# A three-helix-plus-tail minibinder against a Sphingomonadales glycosyltransferase

Target, a glycosyltransferase from Sphingomonadales (possibly one domain of it): MIFASVGSMLPFDRFVRSVDEWAGAHPETPVFLQIGKGEYEPRHAEFARIVTPADYTRRVKEARLFVAHAGMGSILQALEAGTPILITPRDLARKEITNGHQEATITHFRDRPGITVAETVEALPAAIDAALATETSGGSLSAAAPAPFLEKIAAFIAA

Starting design, an 87-residue minibinder: MDILFELLLKIVKQLIKQIKKKKIPPKEAKEYLEKIEEEAKKAIKEGLSNFHDKIVEALESLVKILKDNGVKFSDDFYESYYIFTSN

Co-folded model of the target and the binder:
């Protein structure tokens, strides 16, 4: 099963349509789409506009592949669940986001295990096929605290 | 994991540097840094994804205080800040 999500921000109808069309071409692979506030409603995938935090976490954990916009929240969920994630950026020029930070997010994370990238929404169908064919393992988040971070904050607070 | 907390550390280091440089009243700044520390400890134990929004909220409040006190942040700061705070 594929779980795909646009998050809770601005509409991302290009993404939803691309994933839904992929689902129509692959009826053997169930797809659940979280579509947010967009106007396009999937014709092939199951969908919801909003899911509860618990349902979101469960869907990410159970998914064979998590397909998402390039948001930090989506990436964190996937890494923590150990689920492979495919990310694609929202486009500032199309007013899908208010600043261009998602391309920077992609650059920052693209080399990390468990993360794959579709540079554009148009690349999503081929990227989904490739991600499923490689049976890529998910990434991880360590439970170990980064000591320098906590030490820096604690030292300032104590002063 | 390291890359994720490396972003947060980079952001917090720059915030602390500006707090010290501008001599902003430490009480207000410390409250938000304590909140960031508290949520980060919870996130390490219970999962960062569950507390990311709370860390973001505290960061945004602290950045607002610094901007209201005349702090100007570099493009490099905003790149890390927007990556970490993105949903």
């Amino acid at each position: 099963m594929i779980f795909a999500s646009v998050g809770s921000m601005l509409p991302f109808d290009r993404f939803v349509r691309s994933v839904d069309e992929w689902a129509g071409a692959h009826p053997e692979t169930p797809v659940f789409l979280q579509i947010g506030k967009g106007e396009y409603e999937p014709r092939h995938a199951e969908f919801a506009r909003i899911v509860t935090p618990a349902d979101y976490t469960r869907r990410v954990k159970e998914a064979r592949l998590f397909v998402a916009h390039a948001g930090m929240g989506s990436i964190l969920q996937a890494l923590e669940a150990g689920t492979p994630i495919l990310i694609t950026p929202r486009d500032l020029a199309r007013k899908e986001i208010t600043n261009g930070h998602q391309e920077a997010t992609i650059t920052h994370f693209r080399d990390r295990p468990g993360i794959t990238v579709a540079e554009t929404v148009e690349a999503l169908p081929a990227a989904i096929d490739a991600a499923l064919a490689t049976e890529t393992s998910g990434g991880s988040l360590s439970a170990a605290a980064p000591a320098p971070f906590l030490e820096k904050i604690a030292a300032f607070i104590a002063a | 994991m390291d890359i994720l907390f490396e972003l947060l550390l980079k952001i917090v280091k720059q915030l602390i540097k500006q707090i010290k440089k501008k001599k902003i009243p430490p009480k207000e700044a410390k409250e938000y840094l304590e909140k960031i520390e508290e949520e980060a400890k919870k996130a390490i134990k219970e999962g960062l994804s569950n507390f990311h929004d709370k860390i973001v909220e505290a960061l945004e409040s602290l950045v607002k205080i610094l901007k209201d006190n005349g702090v100007k942040f570099s493009d490099d700061f905003y790149e890390s800040y927007y990556i970490f705070t993105s949903n």

Glycosyltransferases transfer sugar units onto acceptor molecules. Every structure described here is a model, and every statement that a mutation helped or hurt binding is likewise a computed prediction, not a laboratory measurement.

The site on the target is largely greasy. One side is a C-terminal stretch running from Ala145 to Ile157, with Pro146, Phe149, Ile153 and Phe156 exposed to the binder. Beside it lie a helix bearing Met72 and Leu76, another bearing Ala104, Thr105 and His108, and loops around Asn99 and Leu141. Charge is sparse: Glu80, Arg112 and Lys152 are the main sources.

In the starting design, the binder's helix 1 and helix 2 covered the C-terminal stretch. The loop at Leu48 and Ser49 sat near Leu76 and Glu80, while helix 4 and the tail after it reached the Ala104 helix and the Met72 region. This was the first working design, and each mutant below was compared with the working design of its moment.

## Helix 1 and the C-terminal tail

The L7R mutant, altered on helix 1, was a poorer predicted binder than the working design, and the mutation was dropped. Leu7 of the binder had only grazed the target's Met72 and His108. With arginine there, the model gave no trustworthy placement, so no new contacts could be read. A likely reason is that a long, positively charged side chain suits this greasy edge less well than leucine.

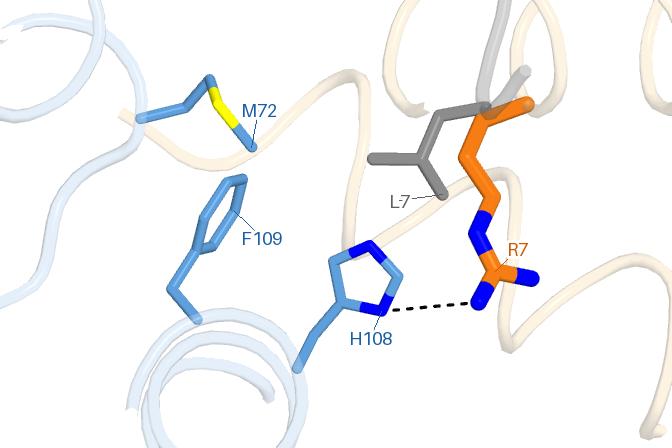
Close-up of L7R, with the old side chain in gray, the new one in orange and target residues Met72, His108 and Phe109 in blue. Dashes in these pictures mark polar contacts in a single prediction; the text follows the consensus of the predictions, so the two can differ.

N87F changed the last residue of the binder, and predicted affinity was lower; the working design stood. Asn87 had rested against the target's Met9, and its backbone had hydrogen-bonded to His69. The phenylalanine version could not be placed reliably, so the fate of those contacts is unknown. The added bulk may have been hard to fit at this spot.

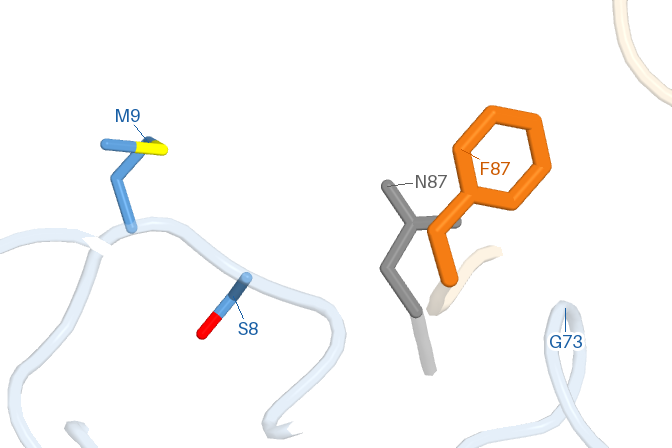
Close-up of N87F, showing the old and new side chains with target residues Ser8, Met9 and Gly73.

V12A, on helix 1, left computed binding about where it was, and the mutation was not carried forward. Val12 had touched the target's Phe149 and Ile153; the smaller alanine kept Phe149 and lost Ile153. The neighboring greasy residues probably made up for this modest loss of surface.

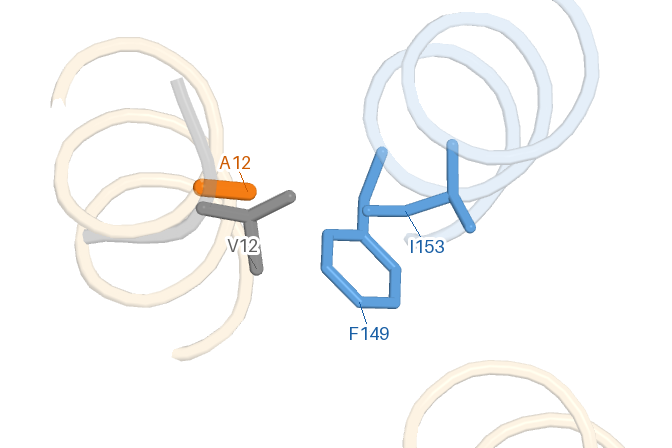
Close-up of V12A, showing the old and new side chains with target residues Phe149 and Ile153.

For L9D, also on helix 1, predicted affinity was essentially unchanged, and the working design kept its leucine. Leu9 had lain against the target's Phe149 and Lys152, and aspartate retained only the Phe149 contact. Elsewhere, the binder's Lys13 came close to Lys152, a pairing of like charges, and Tyr82 moved from His101 to Gly100. Swapping a greasy residue for a charged one in such surroundings would normally be expected to cost something, and the contacts do not show why it did not.

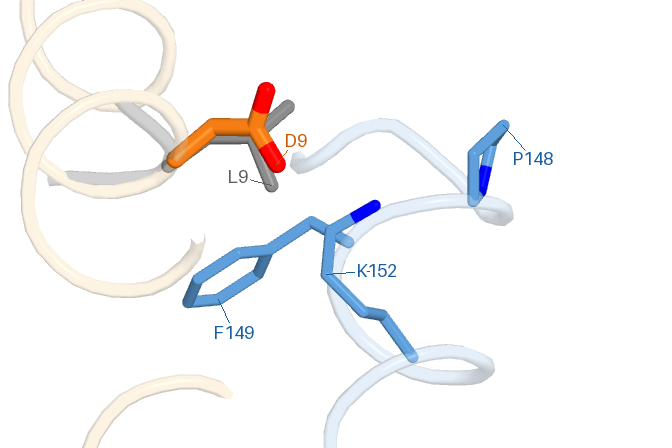
Close-up of L9D, showing the old and new side chains with target residues Pro148, Phe149 and Lys152.

## Ile83 on the last helix

I83H was computed to be strongly unfavorable, and it was rejected. Ile83 of the binder had nestled against the target's Ala104, Thr105 and His108. The histidine mutant yielded no dependable pose, so its contacts cannot be compared. Histidine is more polar than isoleucine, which probably made it a poor replacement on this surface.

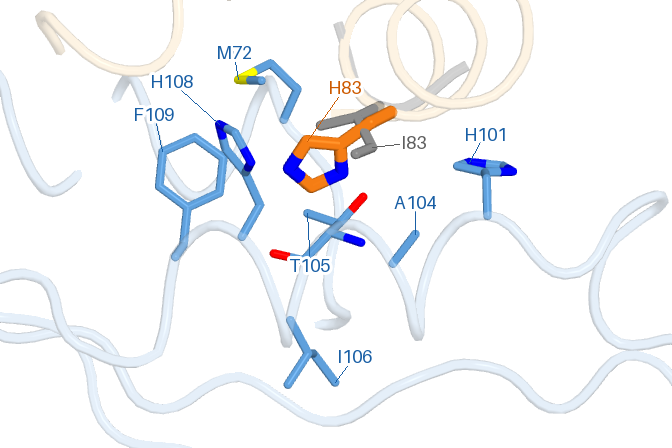
Close-up of I83H, with the mutant laid onto the earlier design's pose and target residues Met72, His101, Ala104, Thr105, Ile106, His108 and Phe109 drawn.

I83L, a much gentler change at the same position, was also a poorer predicted binder, though the drop was smaller than with histidine. Isoleucine stayed. Again the model offered no reliable placement. Leucine is as greasy as isoleucine and the same size, so polarity cannot be the whole story here; the different branching of the side chain may matter.

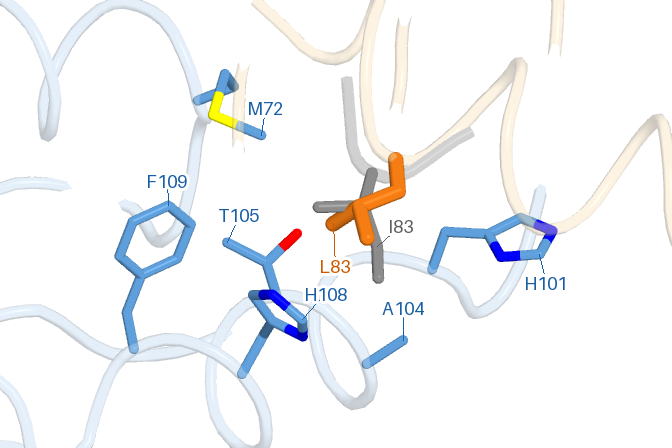
Close-up of I83L, showing the old and new side chains with target residues Met72, His101, Ala104, Thr105, His108 and Phe109.

## The N-terminal methionine

M1E made no real difference to computed binding, and the mutation was not kept. Met1 had rested on the target's Leu141. Glutamate gave that up and came only loosely near Arg112, where its opposite charge may have offset the lost greasy contact. Around it, Leu9 gained Ile153 and Phe156, Lys13 shifted from Lys152 to Phe156, and Ile19 and Lys20 let go of Phe156.

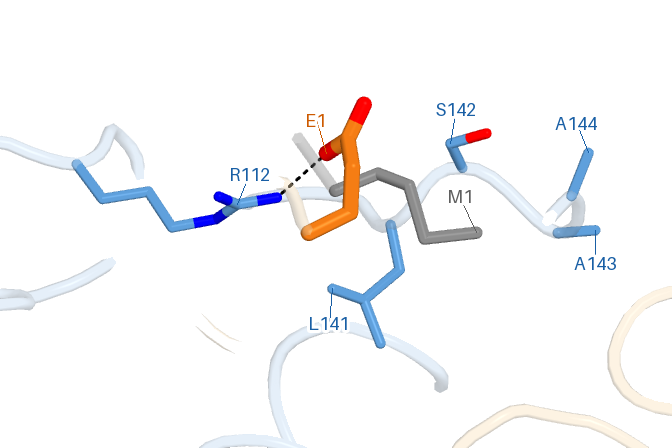
Close-up of M1E, showing the old and new side chains with target residues Arg112, Leu141, Ser142, Ala143 and Ala144.

M1L likewise came out level with the working design in predicted affinity, and methionine remained. Leu1 kept the contact with Leu141, as might be expected when one greasy side chain replaces another. The same shift of Lys13 toward Phe156 appeared, again with Ile19 and Lys20 losing that residue, while Leu9 gained Ile153. Ser86 also formed a backbone-to-backbone hydrogen bond with Gly73. None of this moved the prediction.

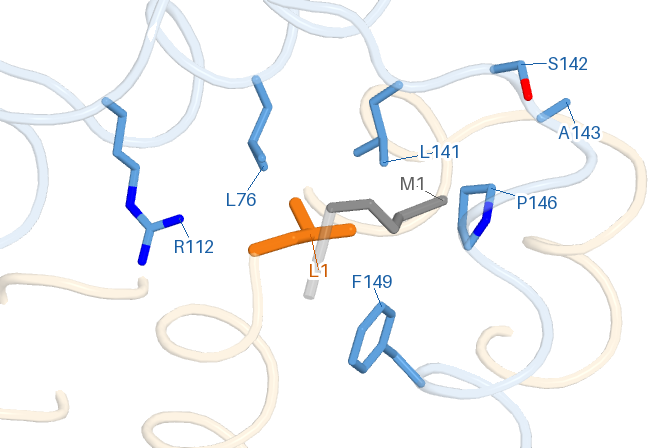
Close-up of M1L, showing the old and new side chains with target residues Leu76, Arg112, Leu141, Ser142, Ala143, Pro146 and Phe149.

## The Gly47 loop and Phe84

G47R, in the loop before helix 3, produced no meaningful change in computed binding, so glycine was retained. Gly47 had only brushed the target's Glu80, whereas Arg47 formed a salt bridge with it. The new charge pair looks attractive on paper, but the cost of pinning down a long, flexible side chain may have cancelled its benefit.

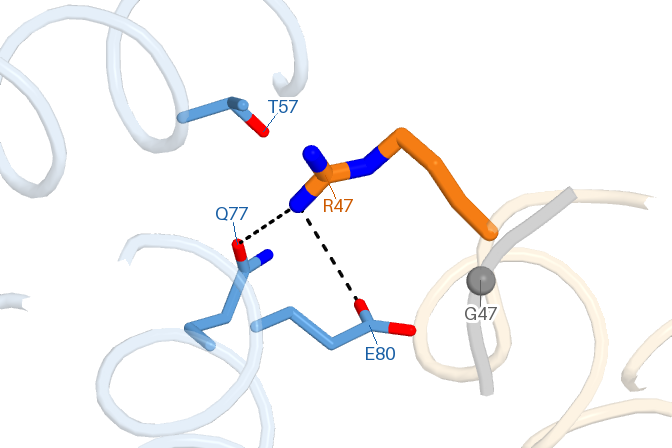
Close-up of G47R, showing the old and new side chains with target residues Thr57, Gln77 and Glu80.

F84R, on helix 4, sent predicted affinity sharply lower, and it was discarded. Phe84 had made only slight contact with the target's Met72, and the arginine mutant had no reliable pose to examine. So light a contact does not account for so large a drop. Replacing a big aromatic ring with a charged chain may have disturbed more than the interface itself.

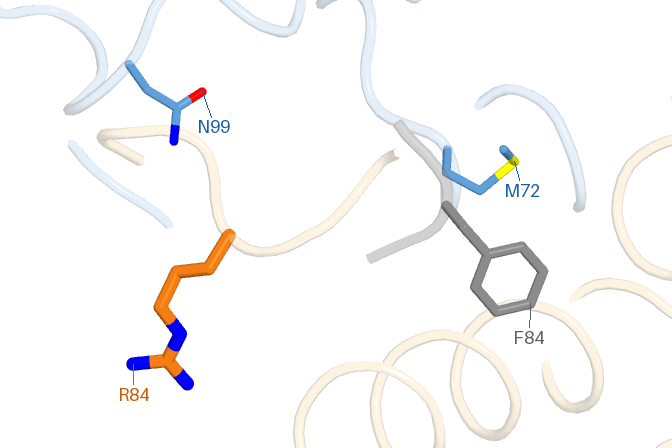
Close-up of F84R, with the mutant laid onto the earlier design's pose and target residues Met72 and Asn99 drawn.

## Ile16 and Phe5 on helix 1

I16F was a far better predicted binder than the starting design, and it became the new working design. Ile16 had already touched the target's Phe156, and Phe16 kept that partner. The larger, aromatic side chain probably covers this aromatic residue more fully. Met1 also gained Phe149, and Ile36 gained Ile153. Lys13 traded Lys152 for Phe156 while Ile19 and Lys20 lost Phe156, but that same rearrangement had accompanied both neutral mutants at Met1, so it is unlikely to explain the gain.

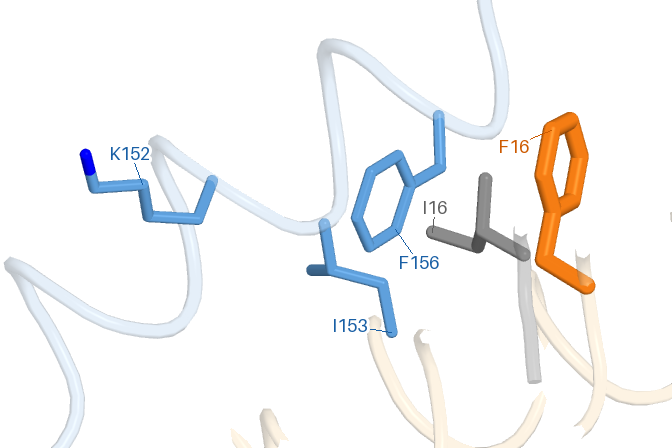
Close-up of I16F, showing the old and new side chains with target residues Lys152, Ile153 and Phe156.

F5L, made on the design now carrying I16F, caused a steep fall in computed binding, and phenylalanine was kept. Both Phe5 and Leu5 touched the target's Ala145, Pro146 and Phe149, so the list of partners barely hints at the damage. Leucine is smaller and lacks the aromatic ring, and it probably filled the space less well. Asp2 lost Leu141 and Ile36 lost Ile153, while Ile3 picked up Arg112.

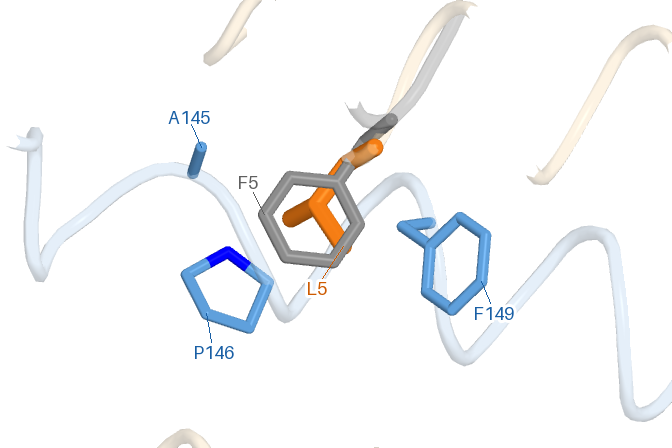
Close-up of F5L, showing the old and new side chains with target residues Ala145, Pro146 and Phe149.

## The polar rim: Leu48, Asp2 and Ser86

L48Y was computed to be favorable, a plain gain over the design with I16F, and the working design now carried both mutations. Leu48, in the loop leading into helix 3, had lain against the target's Leu76 and Leu141, with its backbone hydrogen-bonded to Glu80. Tyr48 kept all of this, added contact with Glu80's side of the site and with Pro146, and used its side chain to hydrogen-bond to the backbone of Ser142. Tyrosine's mix of greasy ring and polar end probably suits a spot where greasy and polar groups meet. The only listed loss was Asp2's contact with Leu141.

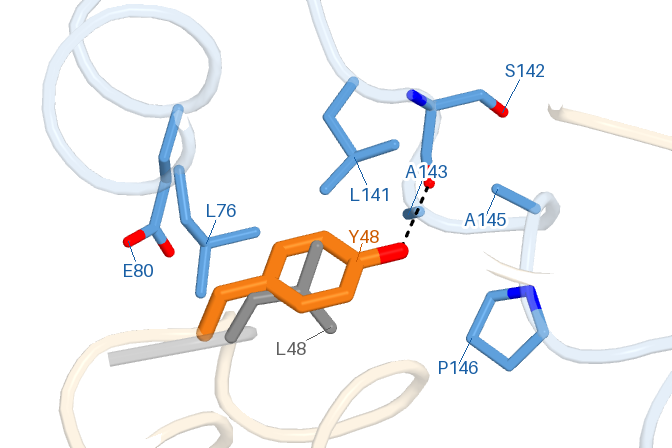
Close-up of L48Y, showing the old and new side chains with target residues Leu76, Glu80, Leu141, Ser142, Ala143, Ala145 and Pro146.

D2N, near the binder's N-terminus, was a much poorer predicted binder, and aspartate stayed. In the working design Asp2 formed a salt bridge with the target's Arg112. Asparagine, similar in size but uncharged, hydrogen-bonded to the backbone of Ser142 instead. Losing the charge pair is the likeliest cause. Other contacts shifted too: Phe5 lost Ala145, Leu9 lost Phe156 and Glu37 lost Leu150, while Ile3 gained Arg112 and both Leu4 and His52 gained Leu76.

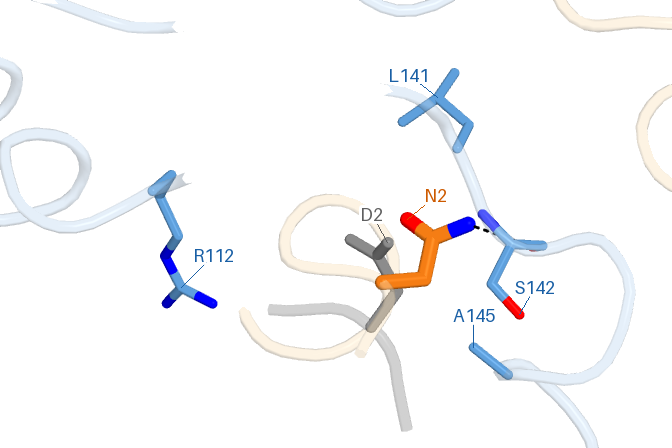
Close-up of D2N, showing the old and new side chains with target residues Arg112, Leu141, Ser142 and Ala145.

S86A, in the tail, left predicted affinity much the same, and serine was retained. Ser86 had hydrogen-bonded to the backbone of the target's Met72 through both its side chain and its own backbone. Alanine kept neither bond and only skimmed Gly71, Met72 and Asn99. Leu4 gained Leu76 and the backbone of Ser49 gained a hydrogen bond to Gln77, which may have helped to balance the loss.

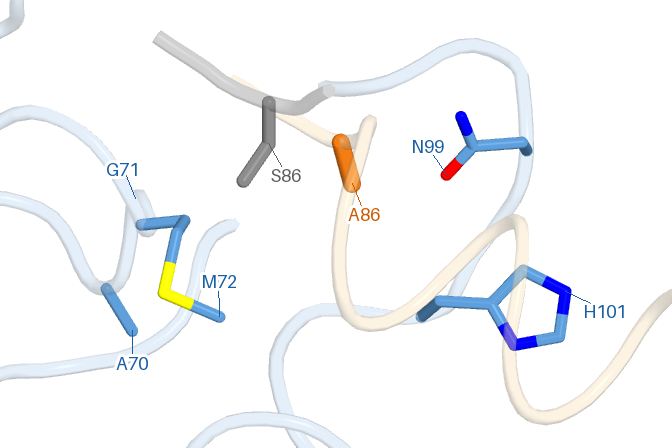
Close-up of S86A, showing the old and new side chains with target residues Ala70, Gly71, Met72, Asn99 and His101.

## Glu37 on helix 2, and Leu9 again

E37L markedly lowered computed binding, and glutamate was kept. Glu37 had lain along the target's Leu150, Ile153 and Ile157; Leu37 kept Leu150 and Ile157 but exchanged Ile153 for Ala154. A greasy side chain among greasy neighbors might have been expected to do well, and its own contacts do not explain the result. Ile3 lost Phe109, Leu9 lost Phe156 and Ile36 lost Ile153, against a gain of Leu76 by His52, so the effect may have spread beyond position 37.

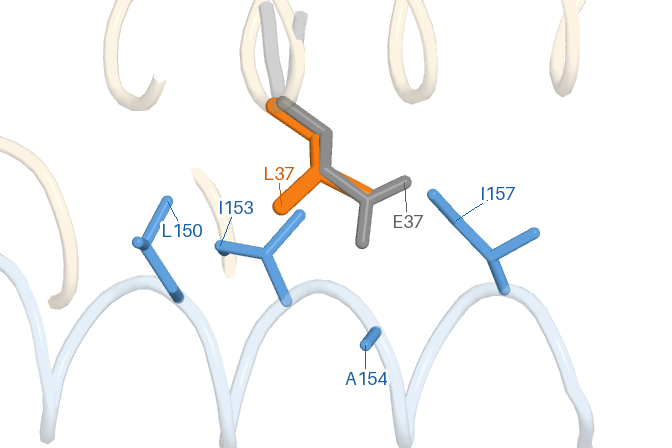
Close-up of E37L, showing the old and new side chains with target residues Leu150, Ile153, Ala154 and Ile157.

L9I, back on helix 1, was a far poorer predicted binder, and leucine remained. In the working design Leu9 touched the target's Phe149, Lys152 and Phe156; isoleucine kept the first two and lost Phe156. Glu37 also lost Leu150, and Tyr48 lost Leu76, while His52 gained Leu76. These losses fit the direction of the result but hardly its size. L9D had been neutral in the starting design, before I16F and L48Y, so the importance of this position may depend on its surroundings.

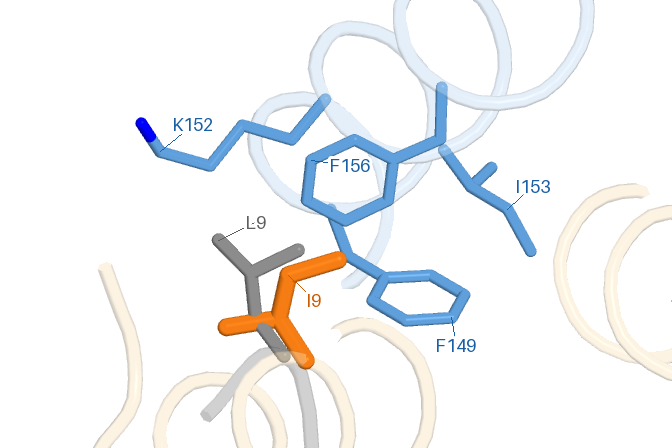
Close-up of L9I, showing the old and new side chains with target residues Phe149, Lys152, Ile153 and Phe156.

## The finished design

The best design overall was the working design carrying I16F + L48Y, with a far higher predicted affinity than the starting design and a confidently modelled interface.

Final design: MDILFELLLKIVKQLFKQIKKKKIPPKEAKEYLEKIEEEAKKAIKEGYSNFHDKIVEALESLVKILKDNGVKFSDDFYESYYIFTSN

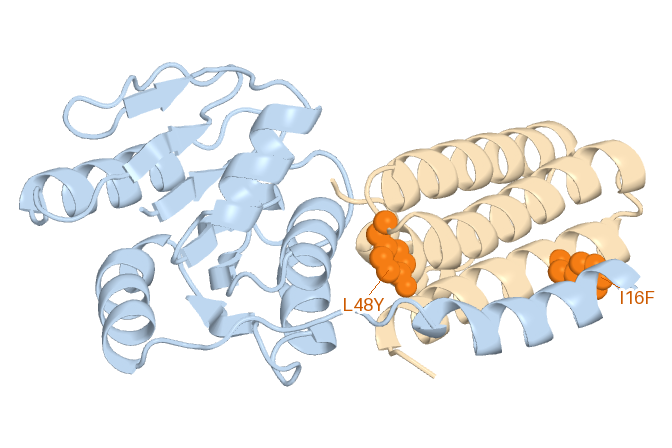
The whole final complex, with the target in pale blue, the binder in pale orange and the side chains that differ from the start as orange spheres.

## What this target wants from a binder

The predictions favor a greasy, well-filled helix 1 against the target's C-terminal stretch. Position 16 favors a large aromatic residue facing Phe156, and position 5 favors phenylalanine over leucine beside Pro146 and Phe149. Leucine is the safer choice at position 9, though the evidence there is mixed: aspartate was tolerated in the starting design, while isoleucine was costly in the later one. Position 7 should not carry arginine.

At the rim, the predictions favor side chains that answer particular polar groups. Tyrosine at position 48 combined greasy contact with a hydrogen bond near Ser142, and a negative charge at position 2 suited Arg112. Glutamate at position 37 was preferred to leucine, for reasons the contacts leave open. On the last helix, isoleucine at position 83 outperformed both histidine and leucine, phenylalanine at position 84 should not give way to arginine, and the tail's end did not favor phenylalanine at position 87.

Other positions looked forgiving to the changes tried. Positions 1, 12 and 47 tolerated substitution in the starting design, as did position 86 in the later one. The salt bridge gained at position 47 and the hydrogen bonds lost at position 86 both left the prediction unmoved, a reminder that a visible polar contact is not always worth much. What the predictions warn against most clearly is shrinking the aromatic residue at position 5, removing the charge at position 2, and placing polar or charged side chains where helix 4 needs greasy ones.